Researcher: The target is a pentapeptide repeat-containing protein from Actinomycetota.

Target sequence: MTTDVTGRRFAGEDWYARELVGERFVDCELVDVDLTEATITDCAFEGTRFRNVRLNAARLERTRLTGCTFEGSSFFDATLVGCKLTGSELVGCTLLPLTVEGGDWSYVSLRQADLRRLELTEVNLEEADLTEADLTGAAIHSCRMARAVLRGVVMRGASLVGSDLAGIQLAEVDLRGVTIDLAQAALVAESLGATVV

Starting nanobody, numbered sequentially: EVQLAESGGGLVEPGGSLRLSCAASGRTSSILRMGWGRQAPGKQRELVATISSFGNTNYVDSVKGRFTISRDNAKNTVYLQMNSLKPEDTAVYYCNALYLTSSGDREDSWGQGTQVTVSS

The predicted pose of the binder on its target:
């Protein structure tokens, strides 16, 4: 039995260590909510705003956070397993350290985010906006990143091995100190006007 | 469910300009990206320009530098400014939106199309 919570505002609530299973929040707003050490499984948050929400050490599994906005919120030491963040925007959020296992982050906005040393493997980042994000030392391996925006990104020491970079404007990206594979090198050459056979 | 209505097509001489507009209605808050596709006679429809809900634009090579996509979020409207038009741009132009369904799936919506004819 799934009960939708629609258009609700939750302010200043203490949801410390709360266990949420199969809940659906649509067009809601969470303001100053403490979800520290929460366990969130098979839930959906759609079109929902999270303002100054703490998800410190929270575990989210198979949970949709689609079309959401996170402002000034913290994912410090959180774990995200198979989560869908499609279309969400994260502004001024604390995102490190963060454990991520798979998931769909397509169309996500992480503009100016601090993602240093973040490890992402097999995550869908298609059309993600990483404008001016700091990916220093990050490992982004085997991710789908077609048409992601990397304008102004800092990636010294990062590795992109195995990730799909098709459609990224790679000529605009500073790749010094970045590890790429041979297929990716071909795309870089093409971005500079070469034809690769 | 997102509905799209295009306008602004017409007949223009080579080198001329047109501005297409597309108004979205329905569940517009669920839109991830809007764009324009075109279909010339005997060819498959192709997306030529897109703009994400965060303002990021993408263009196919054949229109880069000539077409500019923009949006007015307050009116849920996207525009395509088409400059330096060539006979090869003749097609039916369709507005497109990629949006999230209530089940969290991604779906495309397409308008009915507006004819652009560049006479040689």
């Amino acid at each position: 039995m799934t009960t939708d919570v629609t258009g609700r505002r939750f302010a200043g609530e203490d949801w410390y260590a709360r266990e949420l299973v199969g809940e659906r929040f649509v067009d809601c707003e969470l303001v100053d909510v403490d979800l520290t050490e929460a366990t969130i499984t098979d839930c959906a948050f759609e079109g929902t705003r999270f303002r100054n929400v703490r998800l410190n050490a929270a575990r989210l599994e198979r949970t949709r956070l689609t079309g959401c906005t996170f402002e000034g919120s913290s994912f410090f030491d959180a774990t995200l397993v198979g989560c869908k963040l499609t279309g969400s925007e994260l502004v001024g959020c604390t995102l490190l350290p963060l454990t991520v296992e798979g998931g769909d982050w397509s169309y996500v906005s992480l503009r100016q985010a601090d993602l240093r040393r973040l490890e992402l493997t097999e995550v869908n980042l298609e059309e993600a906006d990483l404008t001016e994000a700091d990916l220093t030392g990050a490992a982004i391996h085997s991710c789908r990143m077609a048409r992601a925006v990397l304008r102004g990104v800092v990636m010294r020491g990062a590795s992109l091995v195995g990730s799909d970079l098709a459609g990224i404007q790679l000529a605009e990206v500073d790749l010094r100190g970045v590890t790429i594979d041979l297929a990716q090198a071909a795309l870089v050459a093409e971005s500079l006007g070469a034809t690769v056979v | 469910e997102v509905q799209l209505a295009e306008s602004g097509g017409g007949l223009v001489e080579p080198g001329g300009s047109l501005r297409l507009s597309c108004a979205a209605s329905g569940r517009t808050s669920s839109i991830l990206r809007m764009g324009w596709g075109r279909q010339a006679p005997g060819k498959q429809r192709e997306l030529v320009a897109t703009i994400s809900s965060f303002g990021n634009t993408n263009y196919v090579d054949s229109v880069k530098g000539r077409f500019t996509i923009s949006r007015d979020n307050a009116k849920n409207t996207v525009y395509l400014q088409m400059n330096s038009l060539k006979p090869e741009d003749t097609a039916v132009y369709y507005c497109n939106a990629l949006y999230l369904t209530s089940s969290g799936d991604r779906e495309d919506s397409w308008g009915q199309g507006t004819q652009v004819t560049v006479s040689s």

Modeller: Every structure and binding outcome here is computed; none is measured.

Researcher: The first trial mutates binder L to Q at position 32 and L to F at 98. Both leucines touch target Y107, and L32 also meets T86. How does this alter recognition?

Modeller: Predicted recognition worsens sharply, and the binder finds no reliable placement. Either mutation could be responsible.

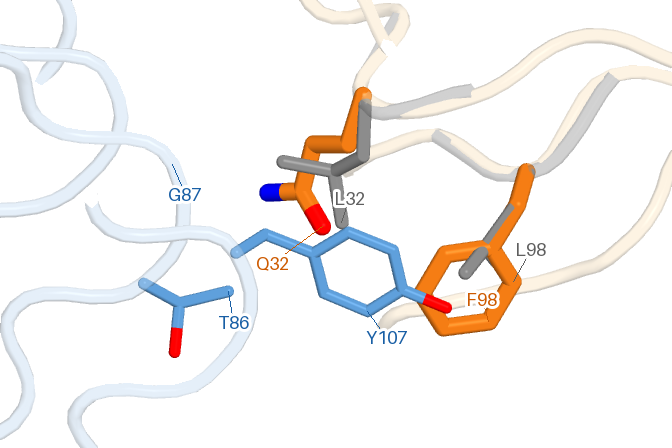
L to Q at 32 and L to F at 98, overlaid on the earlier pose near T86 and Y107, with old side chains gray, new ones orange and target residues blue. These views use one predicted model apiece and draw its polar contacts as dashes; the discussion ignores those that don't recur across predictions.

Researcher: Binder F54 rests against target E89 and S109, and G104's backbone hydrogen-bonds to target K84. What happens if both become D?

Modeller: Predicted binding weakens, and the pose is uncertain. Losing the ring or the glycine might each matter.

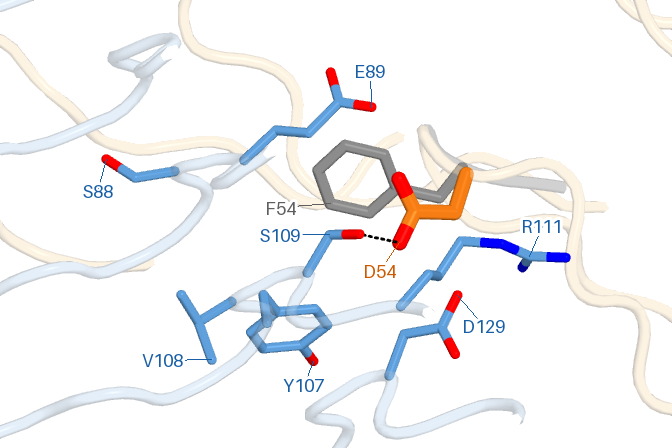
F to D at 54, near target E89 and S109.

Researcher: Do L to Y at 32, beside target T86 and Y107, and G to Q at 104, beside target K84, improve or worsen binding?

Modeller: They worsen it greatly in the prediction, leaving no dependable pose. Both add bulk, so crowding is possible.

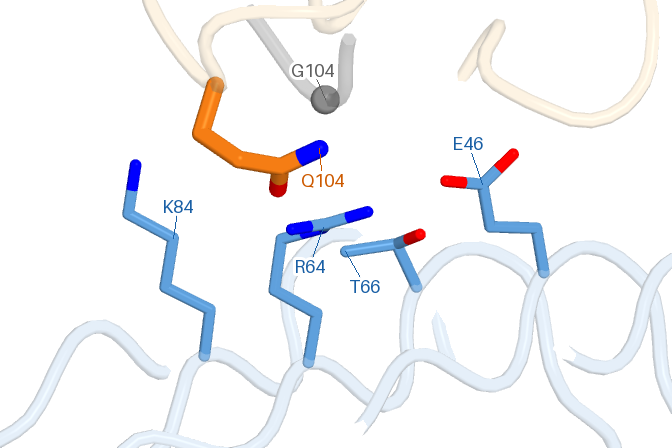
G to Q at 104, near target R64 and K84.

Researcher: Take N to S at 58, which has no steady contact, and L to Q at 100, which touches target T66 and T86. Weaker or stronger?

Modeller: Much weaker, the prediction says, with the placement unresolved. I suspect the loss of leucine's nonpolar contact, but it isn't isolated.

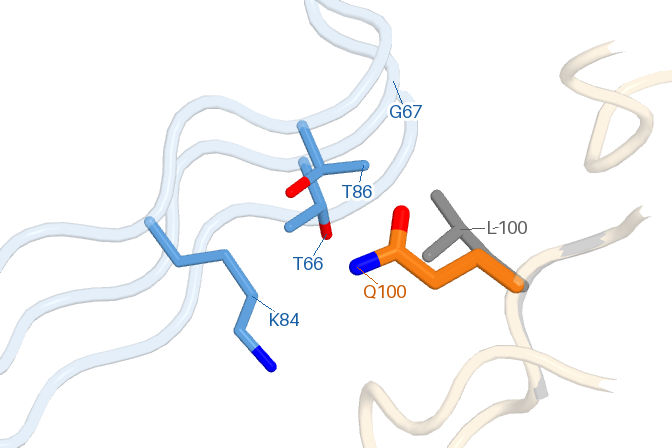
L to Q at 100, overlaid on the earlier pose near target T66 and T86.

Researcher: Binder R33 only grazes target Y107 and E127. How does R to K there alter recognition?

Modeller: Predicted recognition is essentially unchanged. Lysine leans on Y107 and forms a salt bridge with E127, to no clear benefit, so arginine stays.

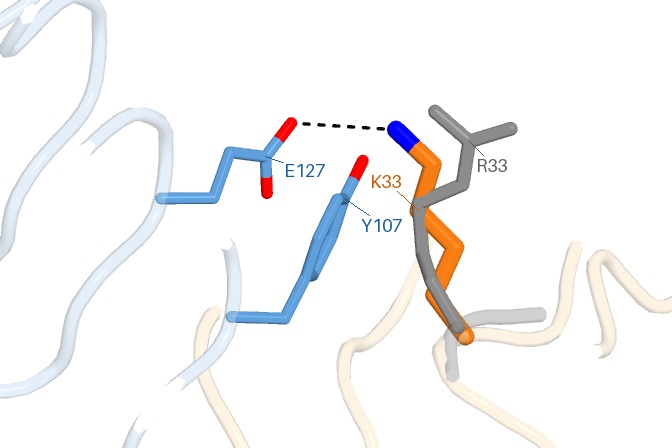
R to K at 33, near target Y107 and E127.

Researcher: What happens with G to P at 104 and R to L at 106? The glycine bonds to target K84; the arginine pairs with target D104 and hydrogen-bonds to target S106.

Modeller: Predicted binding weakens, without a trustworthy pose. Proline restricts the backbone and leucine removes a charge; either could hurt.

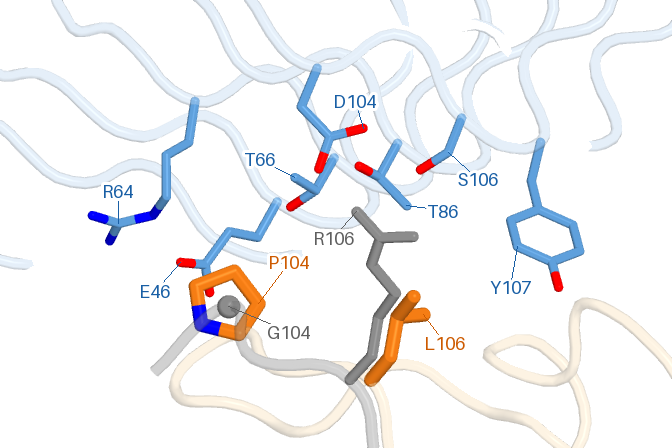
G to P at 104 and R to L at 106, near target R64, D104 and S106.

Researcher: Does F to Y at 54, where the ring touches target E89 and S109, improve or worsen binding?

Modeller: It improves predicted binding, giving the best design so far. The ring now meets target D129, whose polar surroundings may suit a hydroxyl. Yet binder L32 leaves target T86 and R106 loses its bonds, so contacts don't fully explain the gain.

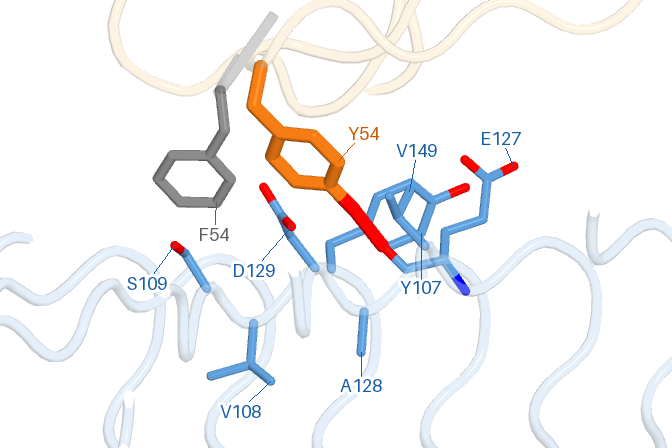
F to Y at 54, near target S109 and D129.

Researcher: With Y54 kept, would G to D at 104 alone, where the backbone bonds to target K84, bind weaker or stronger?

Modeller: Weaker, by prediction, although the aspartate keeps that bond and forms salt bridges with target R64 and K84. Binder Y54 also leaves target D129. Perhaps this CDR3 loop needs glycine's flexibility more than extra charge pairing.

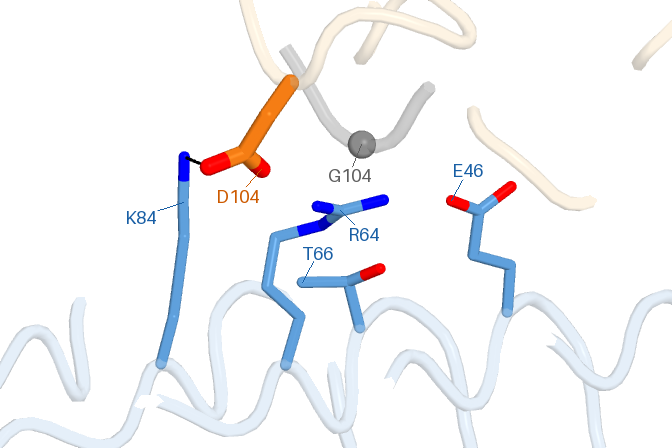
G to D at 104, near target R64 and K84.

Researcher: Binder D108 has no lasting target contact. How does D to E there alter recognition?

Modeller: Predicted recognition stays about level. Glutamate doesn't engage the target either, and contacts shift elsewhere without net benefit. We keep aspartate.

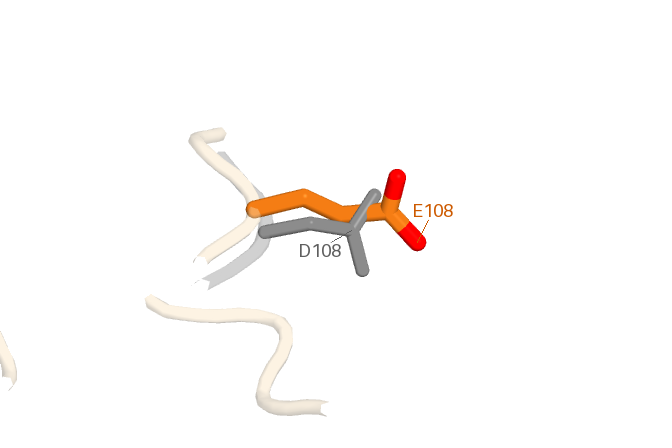
D to E at 108, with no target residue close enough to draw.

Researcher: What happens with L to F at 98 alone, where leucine lies against target Y107?

Modeller: Predicted binding gets far weaker. Phenylalanine still touches Y107, while binder R106 ends up near the like-charged target K84. The larger ring may displace its neighbours, which could also explain the first trial.

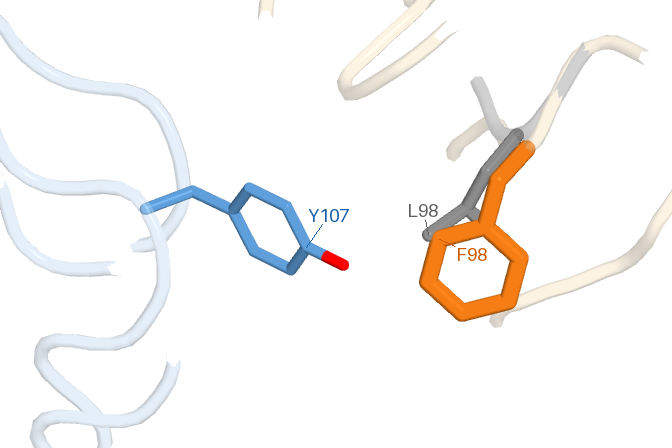
L to F at 98, beside target Y107.

Researcher: Do G to A at 104 and D to E at 105 help or hurt? Both old residues engage target K84, by a backbone bond and a salt bridge respectively.

Modeller: They hurt predicted binding. Alanine keeps the backbone bond and touches target R64, but glutamate loses steady contact. The missing salt bridge or a stiffer loop could be the cause.

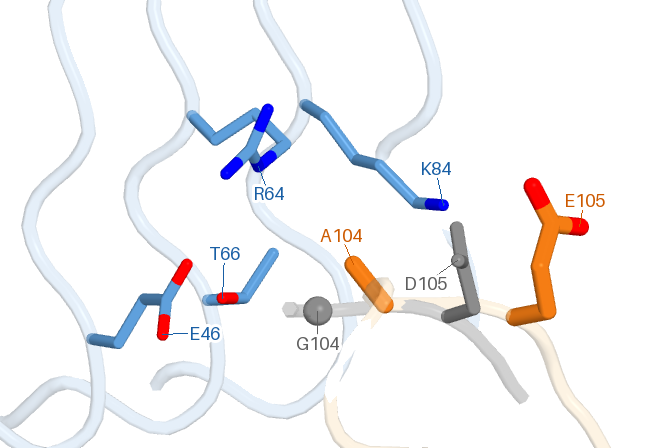
G to A at 104 and D to E at 105, near target R64 and K84.

Researcher: Consider N to Q at 56, which touches target V149, with G to Y at 104, which bonds to target K84. Weaker or stronger?

Modeller: Weaker, according to the prediction. Glutamine adds a bond to target R147's backbone, and tyrosine reaches target D27, E46, G47 and R64. However, binder L100 leaves target T86 and S102 releases target R24, suggesting a displaced loop.

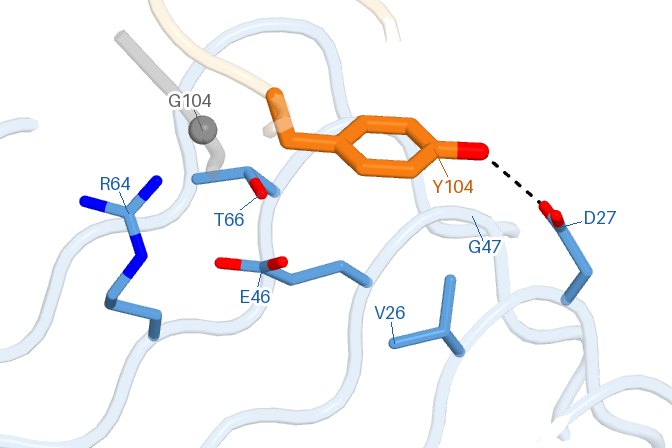
G to Y at 104, near target D27, E46 and R64.

Researcher: Binder Y54 touches target D129, and N58 just brushes target G167. How do Y to W at 54 and N to H at 58 alter recognition?

Modeller: Predicted recognition improves greatly, making this the best design so far. Tryptophan spreads over target S88, E89, S109 and D129 and hydrogen-bonds to Y107's backbone, while its own backbone bonds to target R111. Histidine rests against target R147 and bonds to its backbone. Both rings plausibly combine surface coverage with hydrogen bonding, but their shares can't be separated.

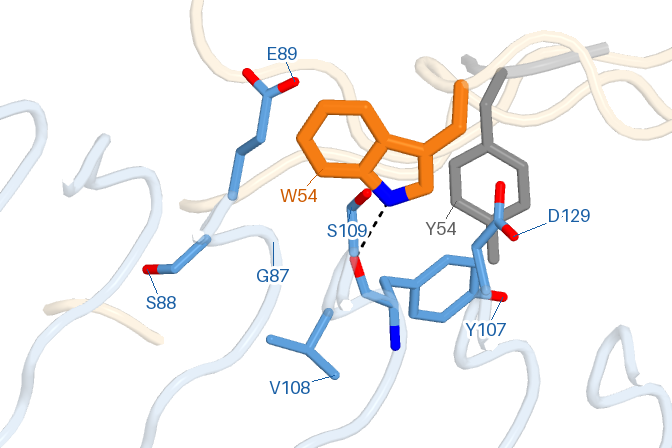
Y to W at 54, near target E89, Y107, S109 and D129.

Researcher: Carrying W54 and H58 forward, what happens with R to Y at 106? That arginine now touches target T86 and bonds to target S106.

Modeller: Predicted binding falls steeply. Tyrosine keeps those contacts, touches target Y107 and hydrogen-bonds to target D104. That acid probably favors a positive partner over a neutral ring.

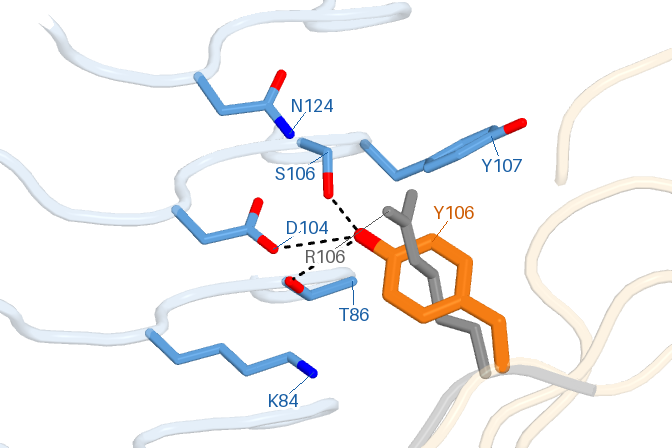
R to Y at 106, near target T86, D104, S106 and Y107.

Researcher: Does R to K at 106, against the same target T86 and S106, improve or worsen binding?

Modeller: It improves predicted binding and becomes the best design so far. Lysine keeps both contacts and restores the salt bridge with target D104. Its smaller charged tip may fit more easily.

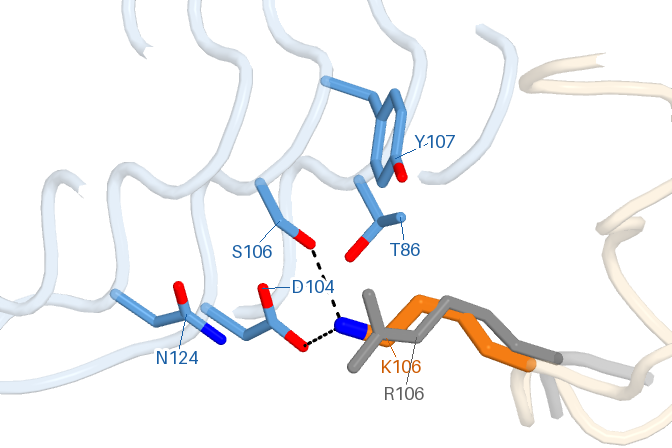
R to K at 106, near target T86, D104 and S106.

Researcher: With K106 kept, would H to E at 58, where histidine lies against target R147, bind weaker or stronger?

Modeller: Weaker is the prediction. Despite the opposite charge, glutamate only skims R147, and the salt bridges of binder D105 and K106 disappear. The ring's contact seems more useful here than a negative charge.

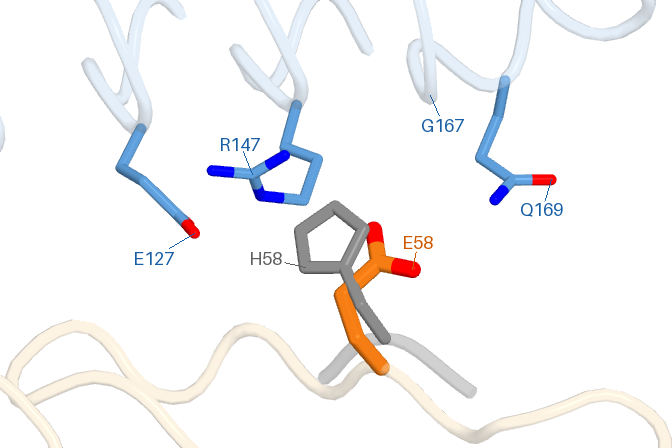
H to E at 58, near target R147, G167 and Q169.

Researcher: Which design is best overall?

Modeller: The one carrying W54, H58 and K106, with a confidently modelled interface and far better predicted binding than the start: EVQLAESGGGLVEPGGSLRLSCAASGRTSSILRMGWGRQAPGKQRELVATISSWGNTHYVDSVKGRFTISRDNAKNTVYLQMNSLKPEDTAVYYCNALYLTSSGDKEDSWGQGTQVTVSS

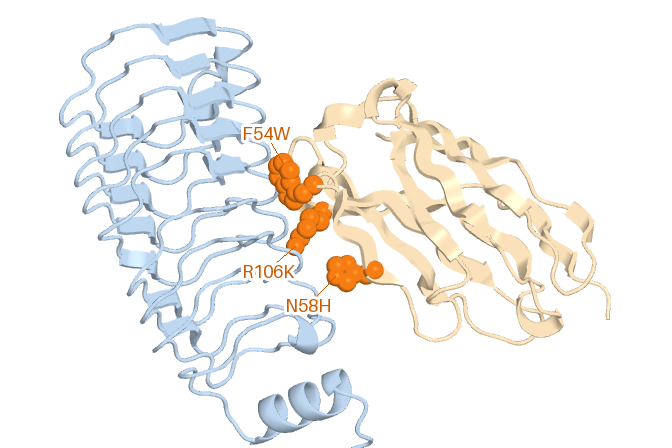
The final complex, with the target pale blue, the binder pale orange and side chains differing from the start as orange spheres.

Researcher: What does this target want from a binder?

Modeller: The predictions favor leucines at 32, 98 and 100 against target Y107, T86 and T66, though only 98 is tested alone. In CDR2 they favor a large, hydrogen-bonding aromatic at 54 across target S88, E89, S109 and D129, together with histidine at 58 against target R147. Binder N56 bonds to target D129.

In CDR3, the backbone from 102 to 104 bonds to target R24, R64 and K84, and binder D105 also pairs with K84. Position 106 prefers a positive side chain, lysine especially, facing target D104. Positions 33 and 108 tolerate the conservative swaps tried.

The predictions argue against phenylalanine at 98, tyrosine at 106, glutamate at 58 and replacing glycine at 104, even where the replacement adds contacts.